# Fitting a helical minibinder to chorismate mutase

How does a helix get a grip on a loop? The target here, a chorismate mutase from Hyphomicrobiales, offers a stretch of loop rich in leucine and proline, with charged helices on either side. A binder has to cover those greasy side chains while accommodating both the polar backbone between them and the charges nearby.

The target sequence is: MTDDRQRVLADCRVEIDAIDAKIVDLLVQRMAVVERVIGIKHAHGLPALIPERVEEVAGNVRSQAEAAGIPPDFAETVWRAMMDWVITYEDQRLNAVPHDGEA

The starting design, a minibinder of 77 residues, is: SVSPREKRLVLRLLQRLYKAARRAGALSPEAVRRLTEFMERLSEAKRRGDDEAFRRVAREALAWAFENFGEAYLASQ

The predicted pose of the binder on its target:
Amino acid sequence: MTDDRQRVLADCRVEIDAIDAKIVDLLVQRMAVVERVIGIKHAHGLPALIPERVEEVAGNVRSQAEAAGIPPDFAETVWRAMMDWVITYEDQRLNAVPHDGEA
Amino acid sequence: SVSPREKRLVLRLLQRLYKAARRAGALSPEAVRRLTEFMERLSEAKRRGDDEAFRRVAREALAWAFENFGEAYLASQ
């Protein structure tokens, strides 16, 4: 493979890296909302996993992906992996903060 | 009497049953709604420290979940 072919591919990788940085910025914003949600779930005795909400989010991202012209299955795969991690994180955080009635 | 660890294990098992049913295509909107209600009732009983309520709801929830999702769960093992 010539140096020119590798240079063209490297340019695409630079573009992807820049896009990934923007995605990380959005994940920071999303995690800030998750922190607020944890407080609400703790105060109201709600579980980390709320199946109706998970299915709603999955459906929403599938619809948004389809409208934007990207594969709905791709968007769903990404969001379910992220939600699974976040739910585990929430569960750990909720169990670290006991209520007065817990033994 | 239900220990905090036992309460976590019950909720975790329901999560695993949910994921197995999802992978198997066995989640109806009604089943999702029913499971959500169970998980909220368990979490509230846990928050209050109401071990008797937790135990009653857990028995009901697990019986329902295994009846509806048990085949999918066992196949996923």

All structures and binding effects described here come from computation, and none has been measured at the bench.

The binder meets the target with two helices. Its first reaches the target's Leu49, Glu55 and Arg80, while its second runs along the target from Gly45 to Glu52. Each variant is made from, and compared with, the best design so far, called the incumbent.

## 1. Leu35 to tryptophan, Ser43 to tyrosine

With tryptophan in place of Leu35 and tyrosine in place of Ser43, predicted affinity falls steeply. In the starting design, Leu35 rests on the target's Pro51, and Ser43 hydrogen-bonds to the backbone of the target's Gly45 and Leu46. The variant yields no reliable bound structure. Crowding by the large rings is plausible, but neither edit can be singled out.

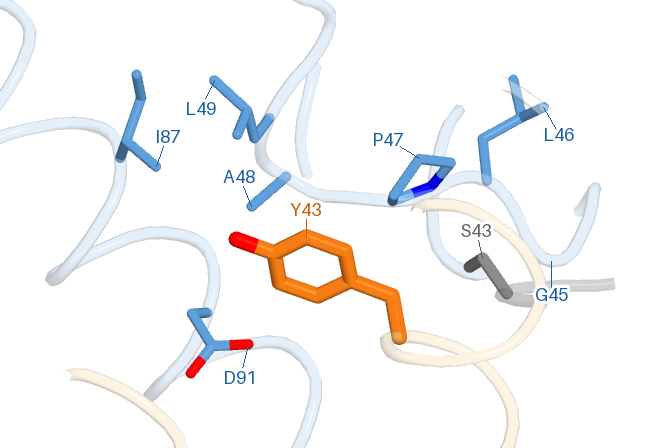
Tyrosine in place of Ser43 near the target's Gly45, Leu46 and Pro47, with the old side chain gray, the new one orange and target residues blue, as in all the close-ups. Each close-up shows one of several predicted models, with close polar atoms joined by dashes; the description keeps to bonds found in a majority of the models.

## 2. Arg33 to methionine

Methionine in place of Arg33 leaves predicted affinity about level. Both side chains lie against the target's Glu52. Although arginine and glutamate carry opposite charges, the modelled contact is simple packing, which methionine can apparently supply as well. Arg33 stays.

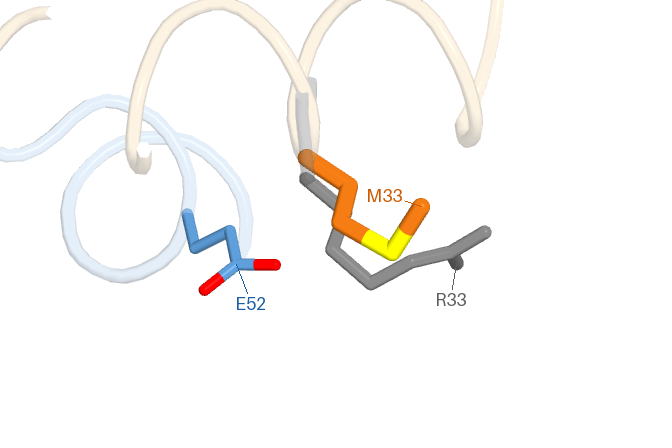
Methionine in place of Arg33, beside the target's Glu52.

## 3. Gln15 to leucine, Ser43 to aspartate

Leucine in place of Gln15, together with aspartate in place of Ser43, brings a large predicted loss. Leu15 keeps glutamine's contact with the target's Leu49 and adds Ile87, while the binder's Leu11 now meets the target's Asp91. Asp43 still bonds to the target's Leu46 backbone but loses the bond to Gly45. A negative charge pressed against this loop could be costly, though the paired edits leave the cause open.

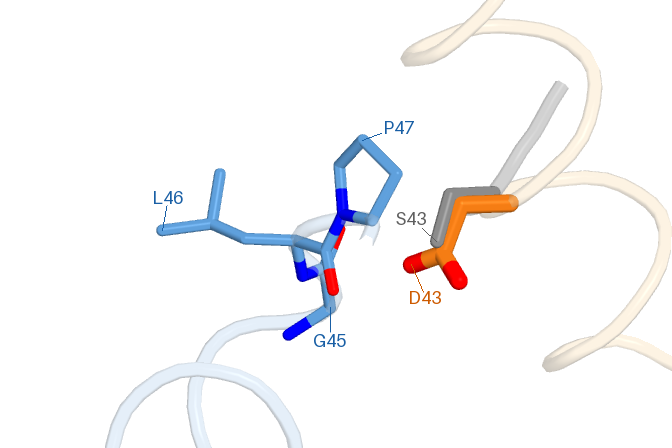
Aspartate in place of Ser43, with the target's Gly45, Leu46 and Pro47.

## 4. Thr36 to arginine, Gly49 to leucine

A variant with arginine in place of Thr36 and leucine in place of the binder's Gly49 is far inferior by the score. Thr36 normally nestles against the target's Pro51 and Glu52, bonding to the latter's backbone, whereas Gly49 lies in a binder loop with no lasting target contact. How the variant would dock is uncertain. Arginine may not fit, or leucine may strain a turn that relies on glycine's flexibility.

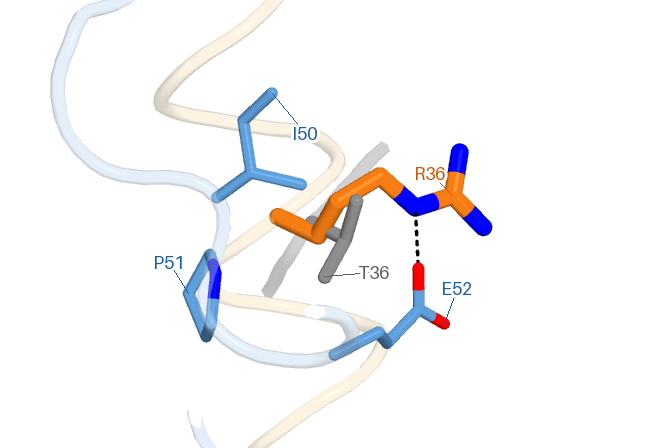
Arginine in place of Thr36, near the target's Ile50, Pro51 and Glu52.

## 5. Tyr18 to asparagine

The design is predicted to bind much worse with asparagine in place of Tyr18. On the binder's first helix, tyrosine covers the target's Leu49 and Pro51 and hydrogen-bonds to Glu55. Asparagine retains only the Leu49 contact. It is probably too short for a job that combines a broad nonpolar face with a distant polar tip.

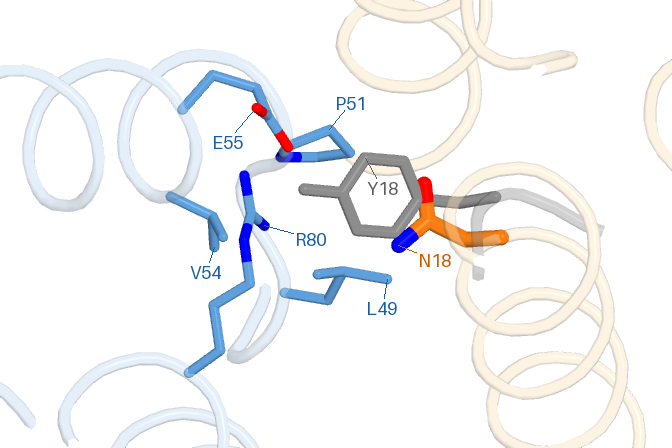
Asparagine in place of Tyr18, with the target's Leu49, Pro51 and Glu55.

## 6. Glu44 to arginine

Arginine in place of Glu44 gives a predicted gain. Near the end of the binder's second helix, glutamate's link to the target is a backbone-to-backbone hydrogen bond with Gly45. Arginine instead lies against Gly45 and bonds to the backbone of the target's His44, and the binder's Arg47 picks up a bond to the target's His42 backbone. Exposed carbonyl oxygens at a helix end welcome hydrogen-bond donors, which may explain the gain. This variant becomes the incumbent.

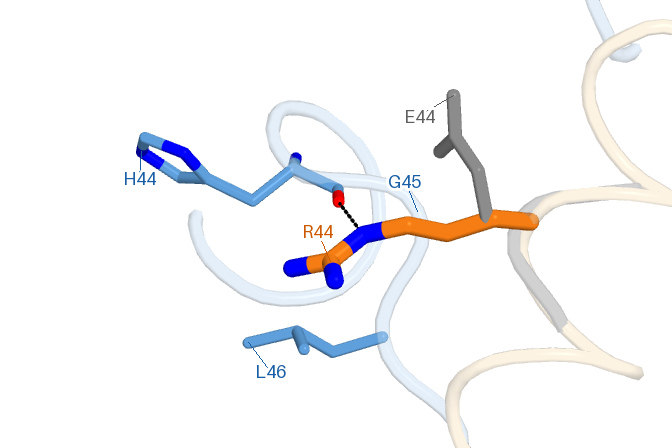
Arginine in place of Glu44, beside the target's His44, Gly45 and Leu46.

## 7. Ser43 to isoleucine

Predicted affinity falls sharply with isoleucine in place of Ser43. Isoleucine touches the target's Gly45, Leu46 and Pro47, but has no hydroxyl to maintain serine's bonds to the loop backbone. The binder's Arg44 also loses its hold on the target's His44 and Gly45. This edit comes alone, so the cost belongs to position 43, where extra bulk seems to displace the neighbouring interactions.

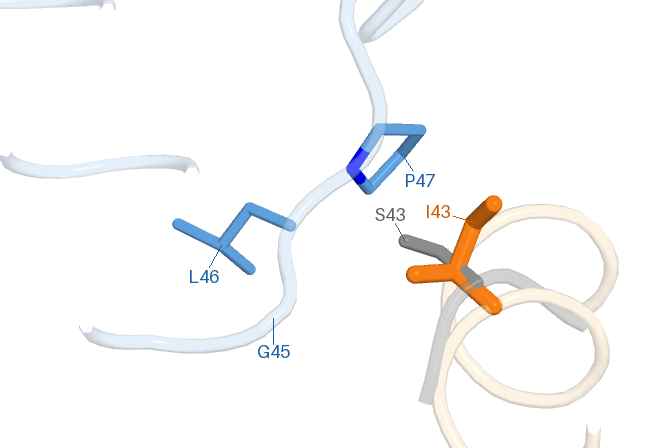
Isoleucine in place of Ser43, against the target's Gly45, Leu46 and Pro47.

## 8. Glu40 to valine

With valine in place of Glu40, predicted affinity rises. In the incumbent, this second-helix glutamate lies against the target's Leu46 and Pro47, whereas valine touches only Leu46. The binder's Arg47 settles against the target's His42, and Ser43 gives up its bond to Leu46 while keeping the one to Gly45. A small hydrocarbon probably suits this greasy spot better than a carboxylate, which prefers water. Val40 joins Arg44 in the new incumbent.

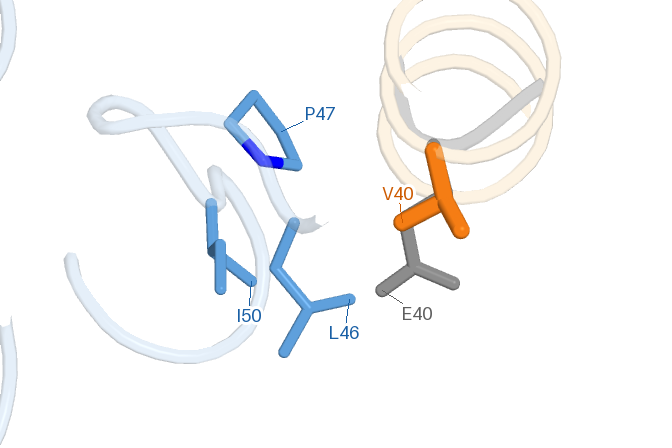
Valine in place of Glu40, near the target's Leu46, Pro47 and Ile50.

## 9. Pro4 to glutamate

Glutamate in place of Pro4 makes little difference to the score. At the start of the binder's first helix, proline only grazes the target's Gly101. Glutamate touches and hydrogen-bonds to the target's His99, and Ser43 regains its bond to the target's Leu46. However, the new acid also approaches the target's Glu102, and repulsion may cancel the benefit. Pro4 remains.

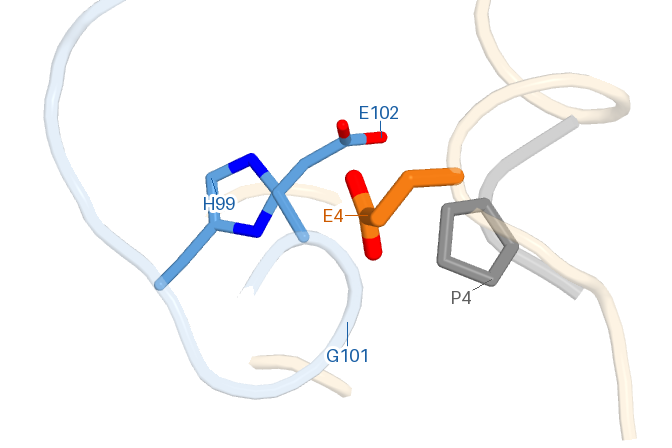
Glutamate in place of Pro4, with the target's His99, Gly101 and Glu102.

## 10. Arg44 to glutamine

Glutamine in place of Arg44 is predicted to bind about as well as the incumbent. Like arginine, it bonds to the target's His44 backbone and rests on Gly45. The binder's Arg47 trades its packing against the target's His42 for a bond to the Ala43 backbone. Since a neutral amide serves, position 44 appears to need a hydrogen-bond donor more than a positive charge. Arg44 is retained.

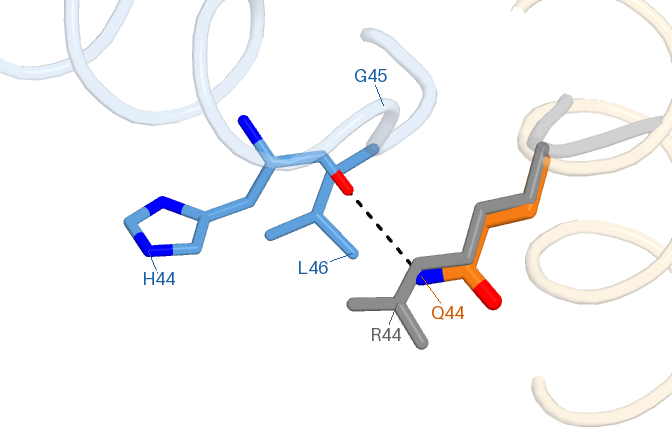
Glutamine in place of Arg44, beside the target's His44, Gly45 and Leu46.

## 11. Gln15 to asparagine

Predicted affinity holds steady with asparagine in place of Gln15. The shorter amide still reaches the target's Leu49, and the binder's Thr36 gains contact with the target's Pro51. Glutamine's extra methylene group seems to contribute little, and the incumbent stands.

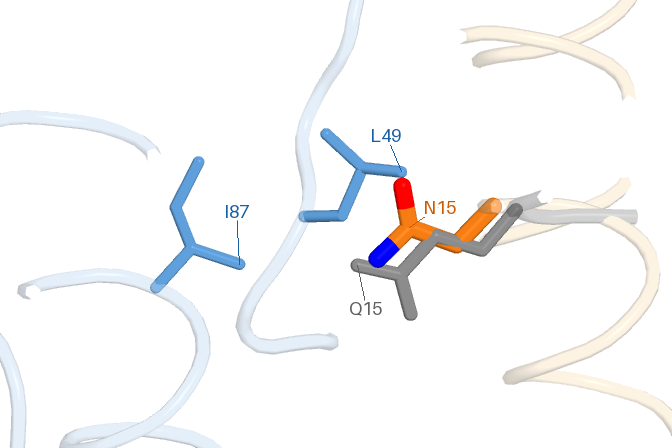
Asparagine in place of Gln15, near the target's Leu49 and Ile87.

## 12. Lys46 to arginine

Arginine in place of Lys46 produces no clear predicted gain or loss. Either basic side chain hydrogen-bonds from the binder's second helix to the target's Asn95. Arginine also leans on the target's His99, but that peripheral contact apparently adds little. Lys46 stays.

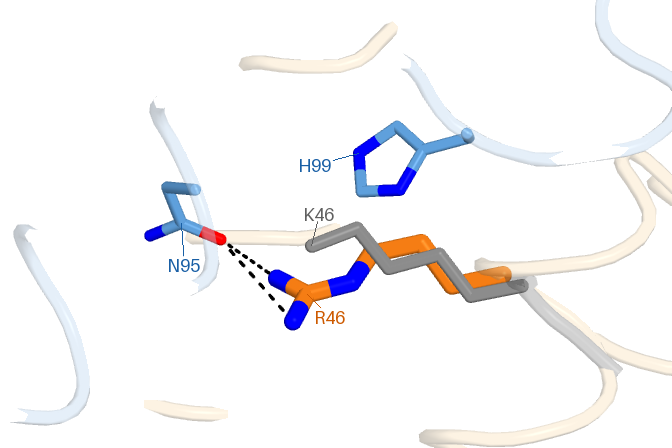
Arginine in place of Lys46, with the target's Asn95 and His99.

## 13. Ser43 to lysine, Arg44 to histidine

Combining lysine in place of Ser43 with histidine in place of Arg44 causes a large predicted loss. Lysine spreads over the target's Gly45, Leu46 and Pro47 without serine's bond to Gly45. The binder's new histidine merely brushes Gly45 and drops the bond to the target's His44, while Arg47 leaves the target's His42.

The binder's Thr36, Met39 and Val40 gain contacts with the target's prolines, yet these do not compensate. Both edits remove backbone hydrogen bonds, so either could contribute.

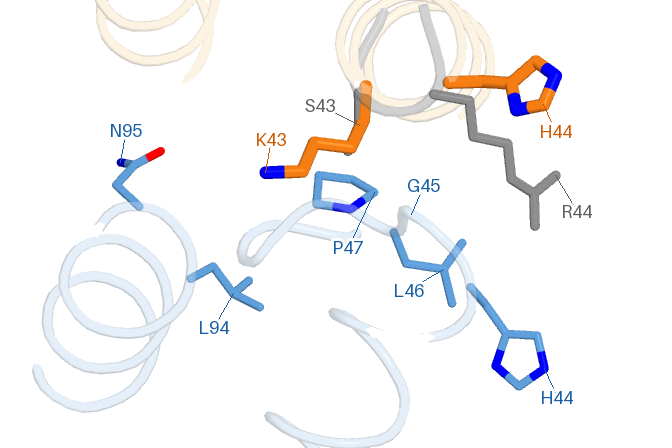
Lysine and histidine in place of Ser43 and Arg44, near the target's His44, Gly45, Leu46 and Pro47.

## 14. Leu35 to glutamine

Glutamine in place of Leu35 is inferior by the score. Both residues reach from the second helix to the target's Pro51, so the contacts alone do not explain the drop. Chemistry suggests that a polar amide is a poorer partner than leucine for proline's hydrocarbon ring.

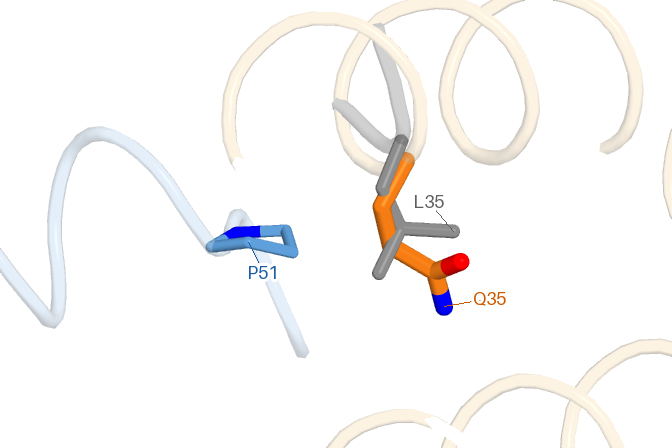
Glutamine in place of Leu35, against the target's Pro51.

## 15. Met39 to glycine

With glycine in place of Met39, predicted affinity falls. Methionine lies against the target's Leu49, whereas glycine makes only a glancing contact with Pro47. The binder's Leu35 also loses touch with the target's Pro51. Removing the side chain probably leaves a gap in the nonpolar interface, and glycine may loosen the helix too.

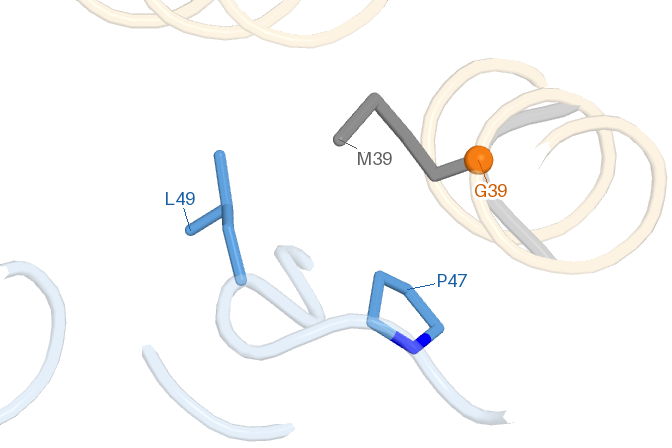
Glycine in place of Met39, near the target's Pro47 and Leu49.

## 16. Gln15 to arginine, Arg22 to methionine

Arginine in place of Gln15, paired with methionine in place of Arg22, is superior by the score. Where glutamine touches only the target's Leu49, Arg15 also lies along Ile87, forms a salt bridge with Asp84, and hydrogen-bonds to Thr88 and the Asp84 backbone.

In the incumbent, Arg22 pairs with the target's Asp84 but sits close to the like charge of the target's Arg80. Methionine keeps the Arg80 contact without that repulsion, and the binder's Lys19 now pairs with Asp84. The binder's Thr36 also gains contact with the target's Pro51. Better charge placement is a likely explanation, although the credit cannot be divided between the edits. Both pass into the new incumbent.

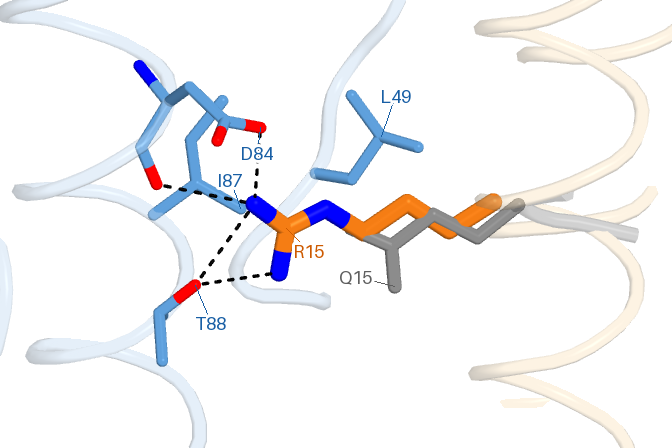
Arginine in place of Gln15, with the target's Leu49, Asp84, Ile87 and Thr88.

## 17. Ser43 to leucine

Leucine in place of Ser43 is predicted to bind far worse. Like isoleucine, it contacts the target's Gly45, Leu46 and Pro47 but forfeits the Gly45 hydrogen bond. The disturbance spreads along the binder: Arg44 lifts off Gly45, Lys46 loses the target's Asn95, and Arg47 moves from the target's His42 to a bond with His99. The loop seems to leave room for only a small side chain here.

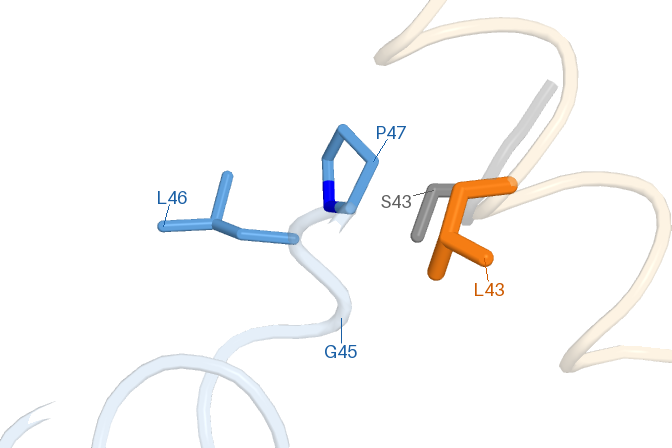
Leucine in place of Ser43, against the target's Gly45, Leu46 and Pro47.

## 18. Arg15 to tyrosine, Ser43 to isoleucine

Tyrosine in place of Arg15 and isoleucine in place of Ser43 together give a predicted loss. Tyrosine keeps the target's Leu49 and Ile87 contacts and hydrogen-bonds to Asp84, but the salt bridge and the Thr88 bond disappear. Ile43 again lacks the bond to the target's Gly45. The binder's Met39 gains a contact, while Thr36, Val40 and Arg44 lose some of theirs. Isoleucine is already costly alone in variant 7, so tyrosine's own effect remains uncertain.

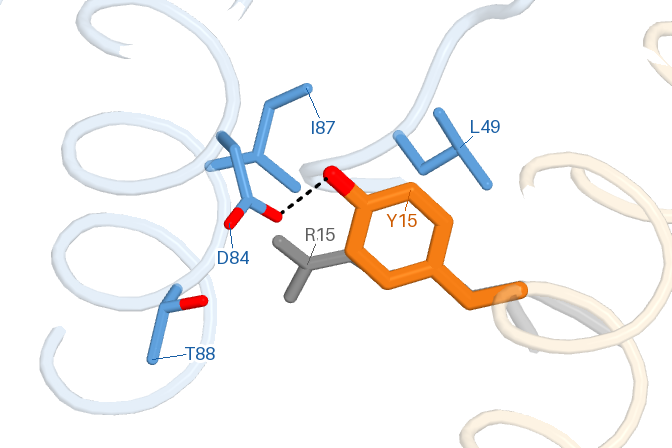
Tyrosine in place of Arg15, with the target's Leu49, Asp84, Ile87 and Thr88.

## The resulting design

The overall best is variant 16, which carries Arg15, Met22, Val40 and Arg44. It is predicted to bind far better than the starting design, and its interface is modelled with confidence.

Its sequence is: SVSPREKRLVLRLLRRLYKAAMRAGALSPEAVRRLTEFMVRLSRAKRRGDDEAFRRVAREALAWAFENFGEAYLASQ

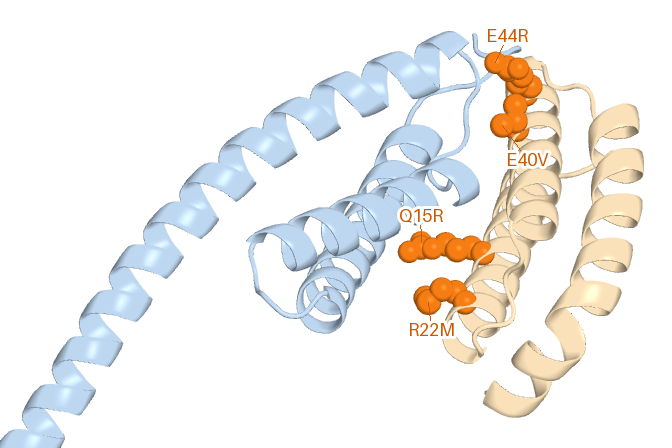
The whole final complex, with the target pale blue, the binder pale orange and the side chains that differ from the start as orange spheres.

## What this target wants

The predictions favor nonpolar cover for the target's Leu46, Leu49 and Pro51, supplied by the binder's Val40, Met39 and Leu35. They also favor tyrosine at binder position 18, where it spans the greasy patch and reaches the target's Glu55. Shrinking position 18 or 39, or making position 35 polar, lowers predicted affinity.

Along the target's exposed backbone, the preference is for well-placed hydrogen-bond donors. Serine at binder position 43 is the clearest case, since every variant with a larger residue there scores worse, even when it adds packing. At position 44, arginine and glutamine serve about equally. Acids are best avoided at positions 40 and 44.

On the binder's first helix, the favored pairing is arginine at 15, facing the target's Asp84, with neutral methionine at 22 beside the target's Arg80. Positions 4, 33 and 46 tolerate the substitutions tried, with no clear predicted benefit.